Interviewer: The target is Head Tail Connector Protein: MLEEIKNYLNITWEDEDIDNKLKSLIEQSKQSIKNLMGADIDFTKNLEMKELLFNRVRYAYNNAIEYFESNFAHEILRLQLQEGVKKLEK

The starting nanobody, numbered sequentially along its chain, is: QLQLVESGGGLVQAGGSLRLSCTASGSTYHMGWFRQGPGKEREFVAVINGDGTITLYVDSVKGRFTISRDNAKNTLYLQMNSLKSEDTAVYYCAAMSRSNYRFAYWGKGTRVTVSS

Predicted structure:
């Protein structure tokens, strides 16, 4: 996942400090999205959630995290509705 | 303890229309309509977010059913047009809990029968 996010952010060079920062932002973003959905999310299989994860990491990396939820509000609400339905389908 | 009461079910001919209502005992978050046909598992029909700006529908009802809500009356609606025999089911109103984002509050259901 780290290499995928580095490609997503157009980071083509090796830098241990950047890698450590991104690893931390990935874990923070996974937990934030799980809390927003009220569910455990498999980000390797759920492509819509993976895209949301990558966008949260991008916003956090660019010092813009305060705008993430407002800019993605419609997608977050739609995914919350979908997750609520999925919890009922056993 | 949030309570939900459905009404508006009945017998209707294929091609007809019916409007279901669900009144909540207090303010609600995301809400939805679910249905269980004879010998079938409960299925998702339509869901709507808290302020009514986002809706999702199961594909089989798109263009025929419209979910809406009136938060001043704590009431959820389902307008069902162009009804088909496969729409025959008990229709349940449900509300999502803010604490765990699950549909935790359920009505007892209202029966819809579509005759051919």
């Amino acid at each position: 996942m780290l290499e995928e996010i580095k490609n997503y952010l157009n980071i083509t060079w090796e830098d241990e400090d950047i890698d450590n920062k991104l690893k931390s932002l990935i874990e923070q973003s996974k937990q934030s999205i799980k809390n927003l959905m009220g569910a455990d999310i498999d980000f390797t299989k759920n492509l819509e959630m993976k895209e949301l994860l990558f966008n949260r990491v991008r916003y956090a990396y660019n010092n813009a995290i305060e705008y993430f939820e407002s800019n993605f509000a419609h997608e977050i609400l739609r995914l919350q509705l979908q997750e609520g339905v999925k919890k009922l389908e056993k | 303890q949030l309570q939900l009461v459905e009404s508006g079910g009945g017998l209707v001919q294929a091609g007809g229309s019916l409007r279901l209502s669900c009144t909540a005992s207090g303010s609600t978050y995301h809400m939805g309509w679910f249905r269980q046909g004879p010998g079938k598992e409960r299925e998702f029909v339509a869901v709507i977010n808290g302020d009514g700006t986002i809706t999702l529908y199961v594909d089989s009802v798109k263009g025929r059913f419209t979910i809406s809500r009136d938060n001043a009356k704590n009431t959820l609606y389902l307008q069902m047009n162009s009804l088909k025999s496969e729409d025959t089911a008990v229709y349940y109103c449900a509300a999502m809990s803010r604490s765990n984002y699950r549909f935790a509050y359920w009505g007892k259901g209202t029966r819809v029968t579509v005759s051919s």

Designer: Every structure and binding outcome here comes from computation, not experiment.

Interviewer: Is the Phe103Asn variant predicted to be worse at binding than the starting nanobody?

Designer: Yes, it is worse, so the start remains the incumbent. Phe103, in the binder's CDR3 loop, rests against the target's helical Gly84 and Leu88. Asparagine yields no reliable pose, probably because a small polar group cannot cover that nonpolar patch.

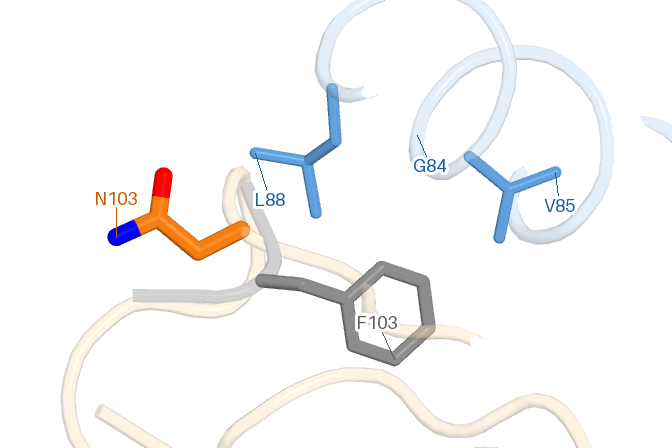
Phe103Asn beside target Gly84, Val85 and Leu88, with the old side chain gray, the new one orange and target residues blue. Here and below, any dashes link polar atoms that lie close in one sampled model; the discussion ignores those that don't recur across predictions.

Interviewer: Can Asn49Ser, in CDR2, out-bind the incumbent?

Designer: Yes, the prediction says it can, and it is carried forward. Asparagine only grazes target Leu77 and Leu81, whereas serine settles against Leu77. The smaller side chain may fit more comfortably beside the helix.

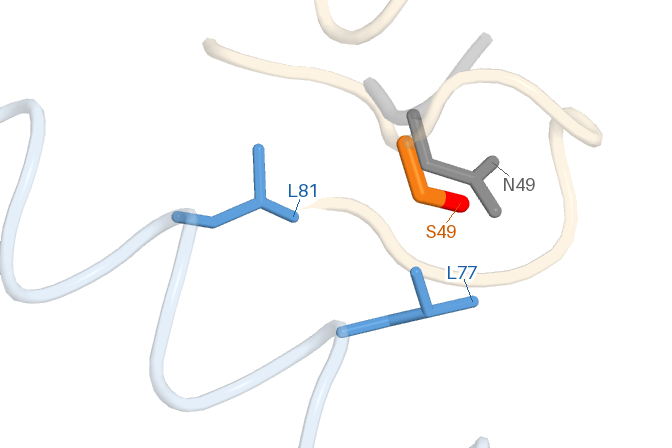
Asn49Ser with target Leu77 and Leu81.

Interviewer: Would Ser49Met leave the nanobody binding any differently?

Designer: Yes, far more weakly in the model, so serine stays. Methionine meets target Ala73 instead of Leu77, and the pose shifts. Binder Phe44 slides from target Val85 to Leu81, while binder Tyr29 loses its hydrogen bond to target Gln80. The longer side chain seems to push the interface out of register.

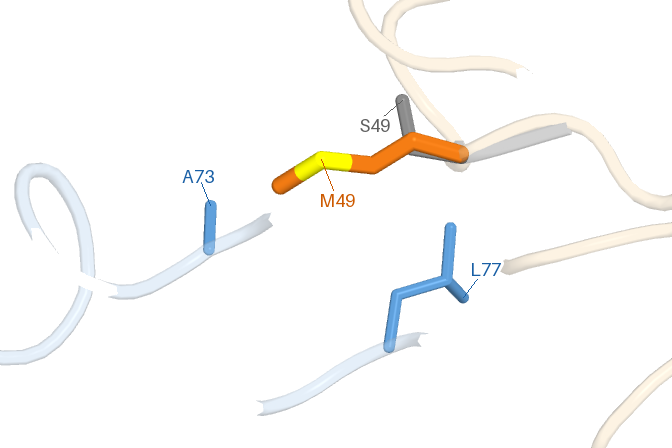
Ser49Met with target Ala73 and Leu77, the old binder laid onto the new pose.

Interviewer: Does Gly50Trp, next door, compromise recognition of the target?

Designer: No, predicted recognition improves, making this the incumbent. Glycine has no consistent contact, while tryptophan reaches target Leu77. Its broad ring plausibly helps shield that leucine from water.

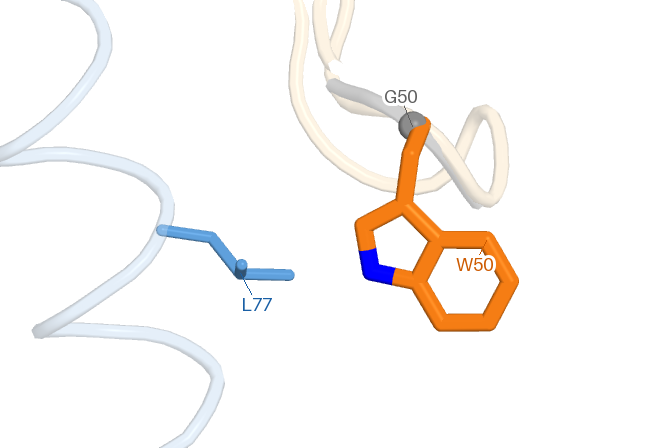
Gly50Trp with target Leu77.

Interviewer: Does the Tyr29Phe variant, altered in CDR1, bind more tightly than the incumbent?

Designer: No, about as tightly by prediction, and tyrosine stays. Removing the hydroxyl costs the hydrogen bond to target Gln80, which the ring now only brushes. Binder His30 also loses contact with target Leu77. Neither interaction appears essential.

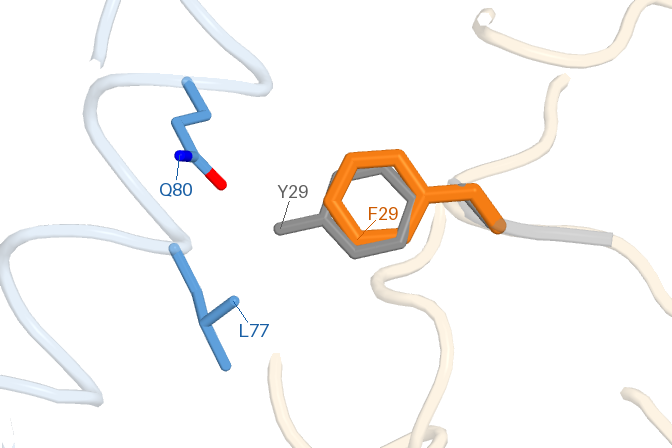
Tyr29Phe with target Leu77 and Gln80.

Interviewer: Is the neighbouring His30Phe mutation worse for binding?

Designer: Yes, it is predicted to be far worse and is dropped. Histidine lies against target Leu77 and Leu81 and hydrogen-bonds to Gln80. Phenylalanine gives no dependable pose, suggesting that this spot needs a compact ring with polar atoms.

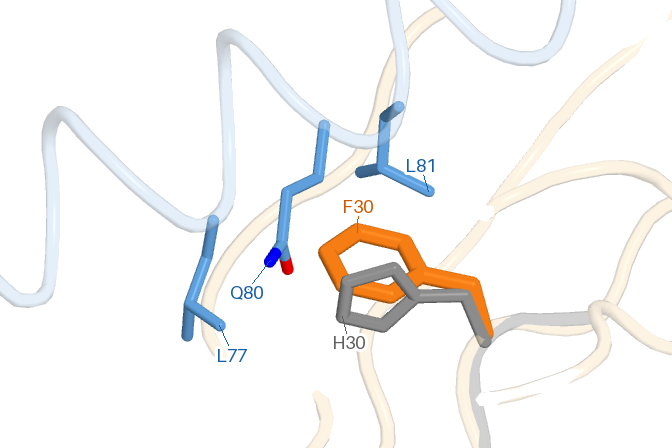
His30Phe laid onto the earlier pose, with target Leu77, Gln80 and Leu81.

Interviewer: Can Phe103Arg out-bind the incumbent?

Designer: No, its computed binding falls far short, so phenylalanine remains. With the ring gone from target Gly84 and Leu88, the complex cannot be placed with confidence. Arginine is large and asparagine small, yet both lose, which points to a need for nonpolar or aromatic character.

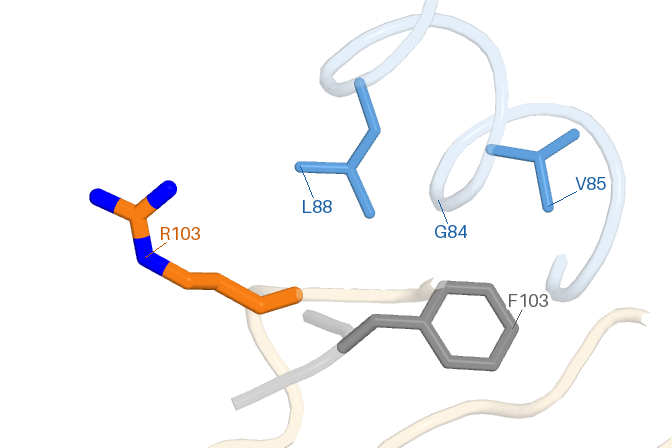
Phe103Arg with target Gly84, Val85 and Leu88.

Interviewer: Would Met96Tyr, early in CDR3, make the nanobody bind any differently?

Designer: Yes, it is expected to bind far more weakly, and methionine stays. Both residues skim target Gln80 and Gly84, with tyrosine also brushing Lys87. However, binder Tyr101 comes off target Gln80, and binder Arg102 off target Lys87. The rigid ring may disturb the rest of the loop.

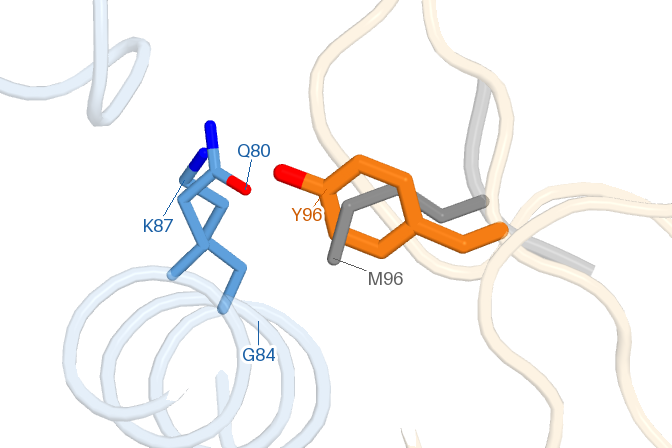
Met96Tyr with target Gln80, Gly84 and Lys87.

Interviewer: Does Arg98Leu compromise recognition?

Designer: No, modelled recognition is essentially unaffected, and the incumbent stands. Neither side chain makes steady contact with the target from this CDR3 position, which probably explains why losing the charge matters so little.

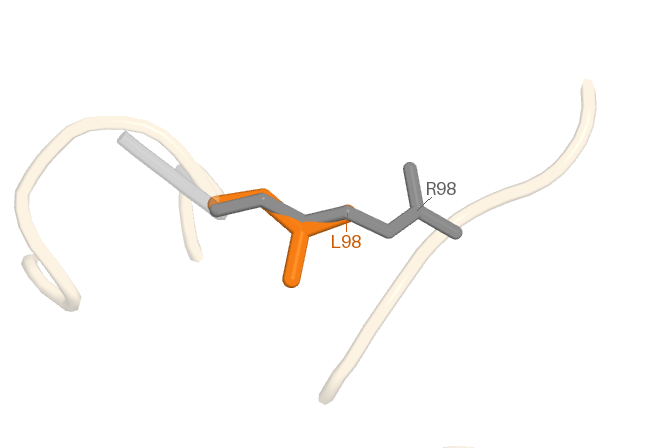
Arg98Leu, with no target residue close enough to draw.

Interviewer: Does the Tyr101Gly variant bind more tightly than the incumbent?

Designer: No, about as tightly in the model, so it is not adopted. This CDR3 tyrosine touches target Leu36, Met37, Gly38 and Gln80. Glycine gives up that packing but keeps the backbone hydrogen bond to target Lys87, and binder Asn100 gains one to the same residue. Either the ring contributes little or the new bond compensates.

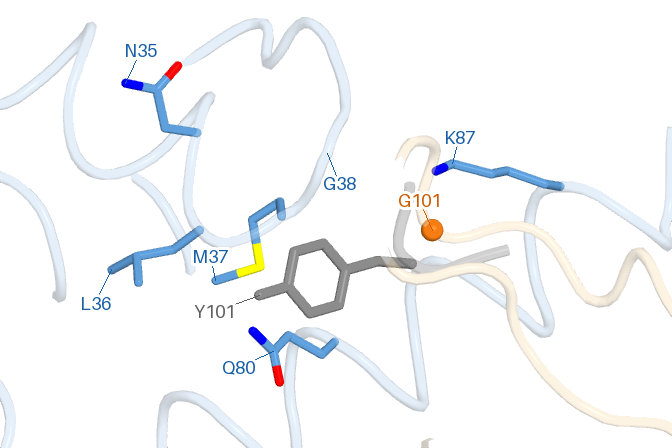
Tyr101Gly with target Leu36, Met37, Gly38, Gln80 and Lys87.

Interviewer: Is the Tyr101Leu variant worse at binding than the incumbent?

Designer: No, it is predicted to be better and becomes the incumbent. Leucine retains target Met37, the adjoining loop residue Gly38 and the backbone bond to Lys87, while letting go of Leu36 and Gln80. The contacts alone don't explain the gain, though a compact hydrophobic group may suit this helix end.

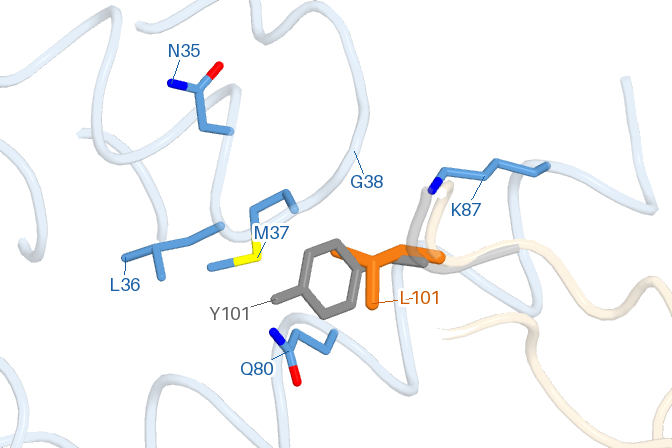
Tyr101Leu with target Leu36, Met37, Gly38, Gln80 and Lys87.

Interviewer: Can Leu56Glu, just past CDR2, out-bind that design?

Designer: No, its predicted binding falls short, and leucine stays. Leucine sits against target Leu81 and Gln82. Glutamate adds a hydrogen bond to Gln82 but loses Leu81. That bond apparently cannot repay the lost hydrophobic contact and the cost of drawing a charge out of water.

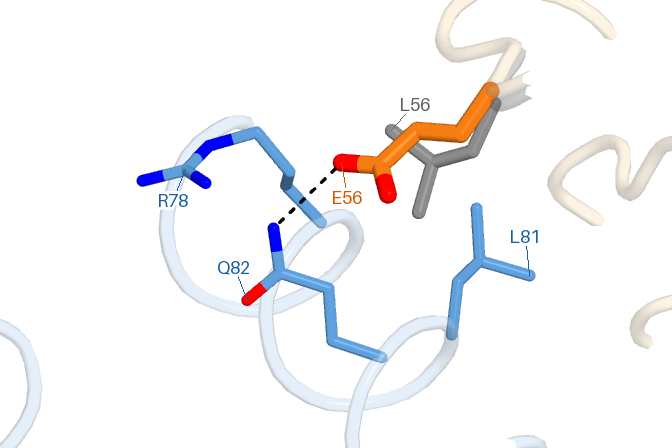
Leu56Glu with target Arg78, Leu81 and Gln82.

Interviewer: Would Arg102Trp, in CDR3, leave the nanobody binding any differently?

Designer: Yes, more weakly by computation, so arginine is kept. Both side chains lean on target Lys87, and the contacts offer no clear reason for the difference.

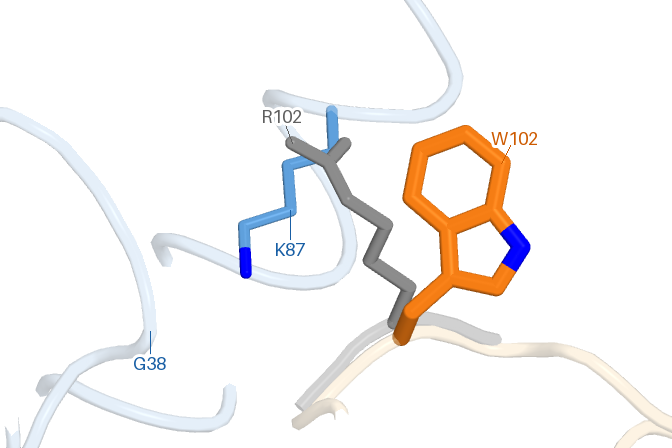
Arg102Trp with target Gly38 and Lys87.

Interviewer: Does Leu56Tyr compromise recognition?

Designer: Yes, predicted recognition suffers, and the incumbent holds. Tyrosine loses target Leu81 and scarcely reaches Gln82, while binder Ser49 parts from target Leu77. As in the glutamate round, leucine's fit against target Leu81 looks like the thing to preserve.

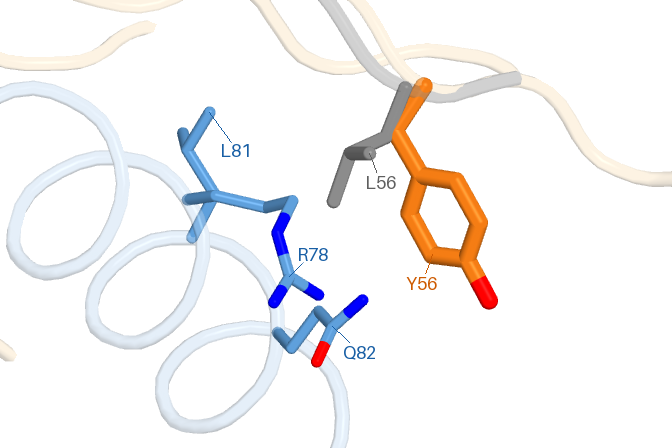
Leu56Tyr with target Arg78, Leu81 and Gln82.

Interviewer: Does the Met96Ser variant bind more tightly than the incumbent?

Designer: No, far less tightly in the model, so it is discarded. Methionine's light contacts with target Gln80 and Gly84 vanish. Binder Tyr29 loses its hydrogen bond to target Gln80, and binder Ser49 and Leu101 leave target Leu77 and Gly38, respectively. Since both larger and smaller replacements disrupt other contacts, methionine may brace the binding loops.

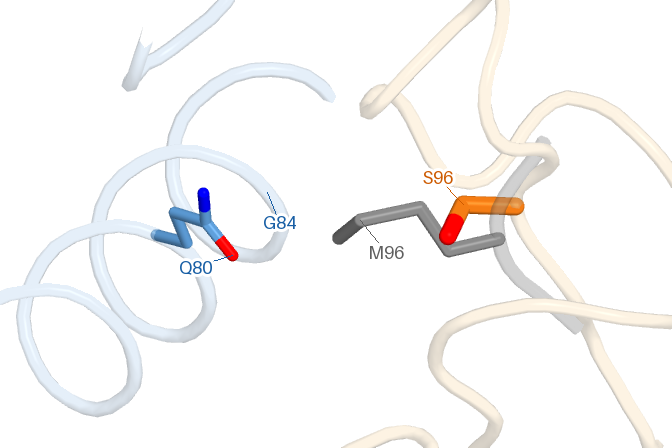
Met96Ser with target Gln80 and Gly84.

Interviewer: Is the Ser49Tyr variant worse at binding than the incumbent?

Designer: Yes, far worse by prediction, and serine remains. Serine's contact with target Leu77 gives way to a complex with no trustworthy pose. Asparagine, methionine and tyrosine all trail serine, which suggests that space here is tight.

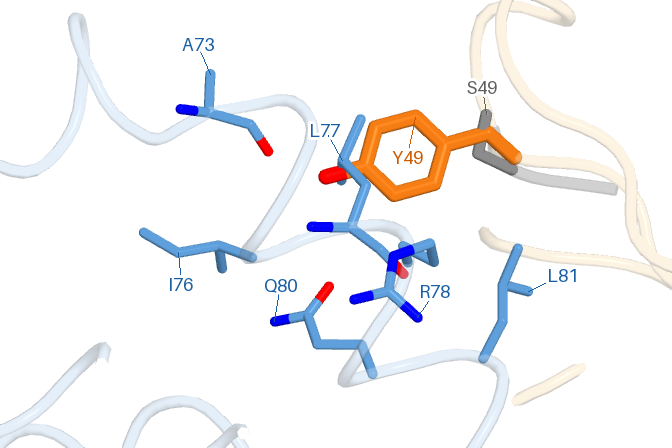
Ser49Tyr laid onto the earlier pose, with target residues including Ala73, Leu77 and Leu81.

Interviewer: Which design ranks best overall?

Designer: Asn49Ser+Gly50Trp+Tyr101Leu, which has a confidently modelled interface and is predicted to bind far better than the start: QLQLVESGGGLVQAGGSLRLSCTASGSTYHMGWFRQGPGKEREFVAVISWDGTITLYVDSVKGRFTISRDNAKNTLYLQMNSLKSEDTAVYYCAAMSRSNLRFAYWGKGTRVTVSS

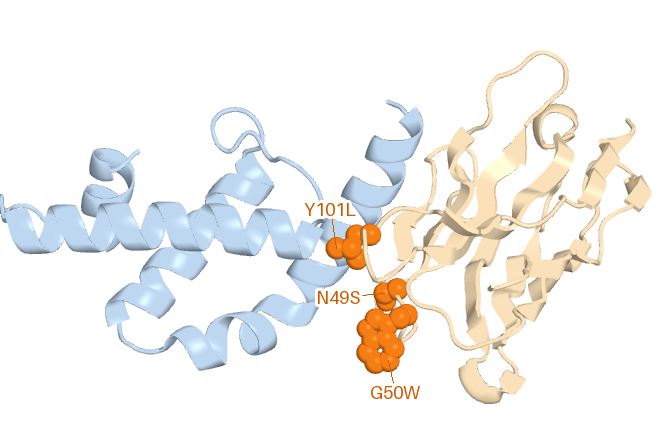
The whole final complex, with the target pale blue, the binder pale orange and side chains that differ from the start as orange spheres.

Interviewer: What does this target want from a binder?

Designer: The predictions favor well-fitted, mostly hydrophobic cover along its helical surface from His74 to Leu88. Binder Phe103 covers target Gly84 and Leu88, and binder Leu56 covers target Leu81 and Gln82, while binder His30 adds a hydrogen bond to target Gln80. The binder's Phe34, Phe44, Val47, Ile54 and Trp106 also line this surface, though no round tests them.

Elsewhere on the binder, they favor a small serine at 49, methionine at 96, leucine at 101 and arginine over tryptophan at 102. Tryptophan beats glycine at 50, although its contact with target Leu77 is not evident in the final model, leaving its role uncertain. Positions 29 and 98 tolerate the mutations tried.

The predictions argue against bulk at 49, phenylalanine at 30, polar or charged replacements at 103, glutamate or tyrosine at 56, and resizing Met96, however lightly it touches the target.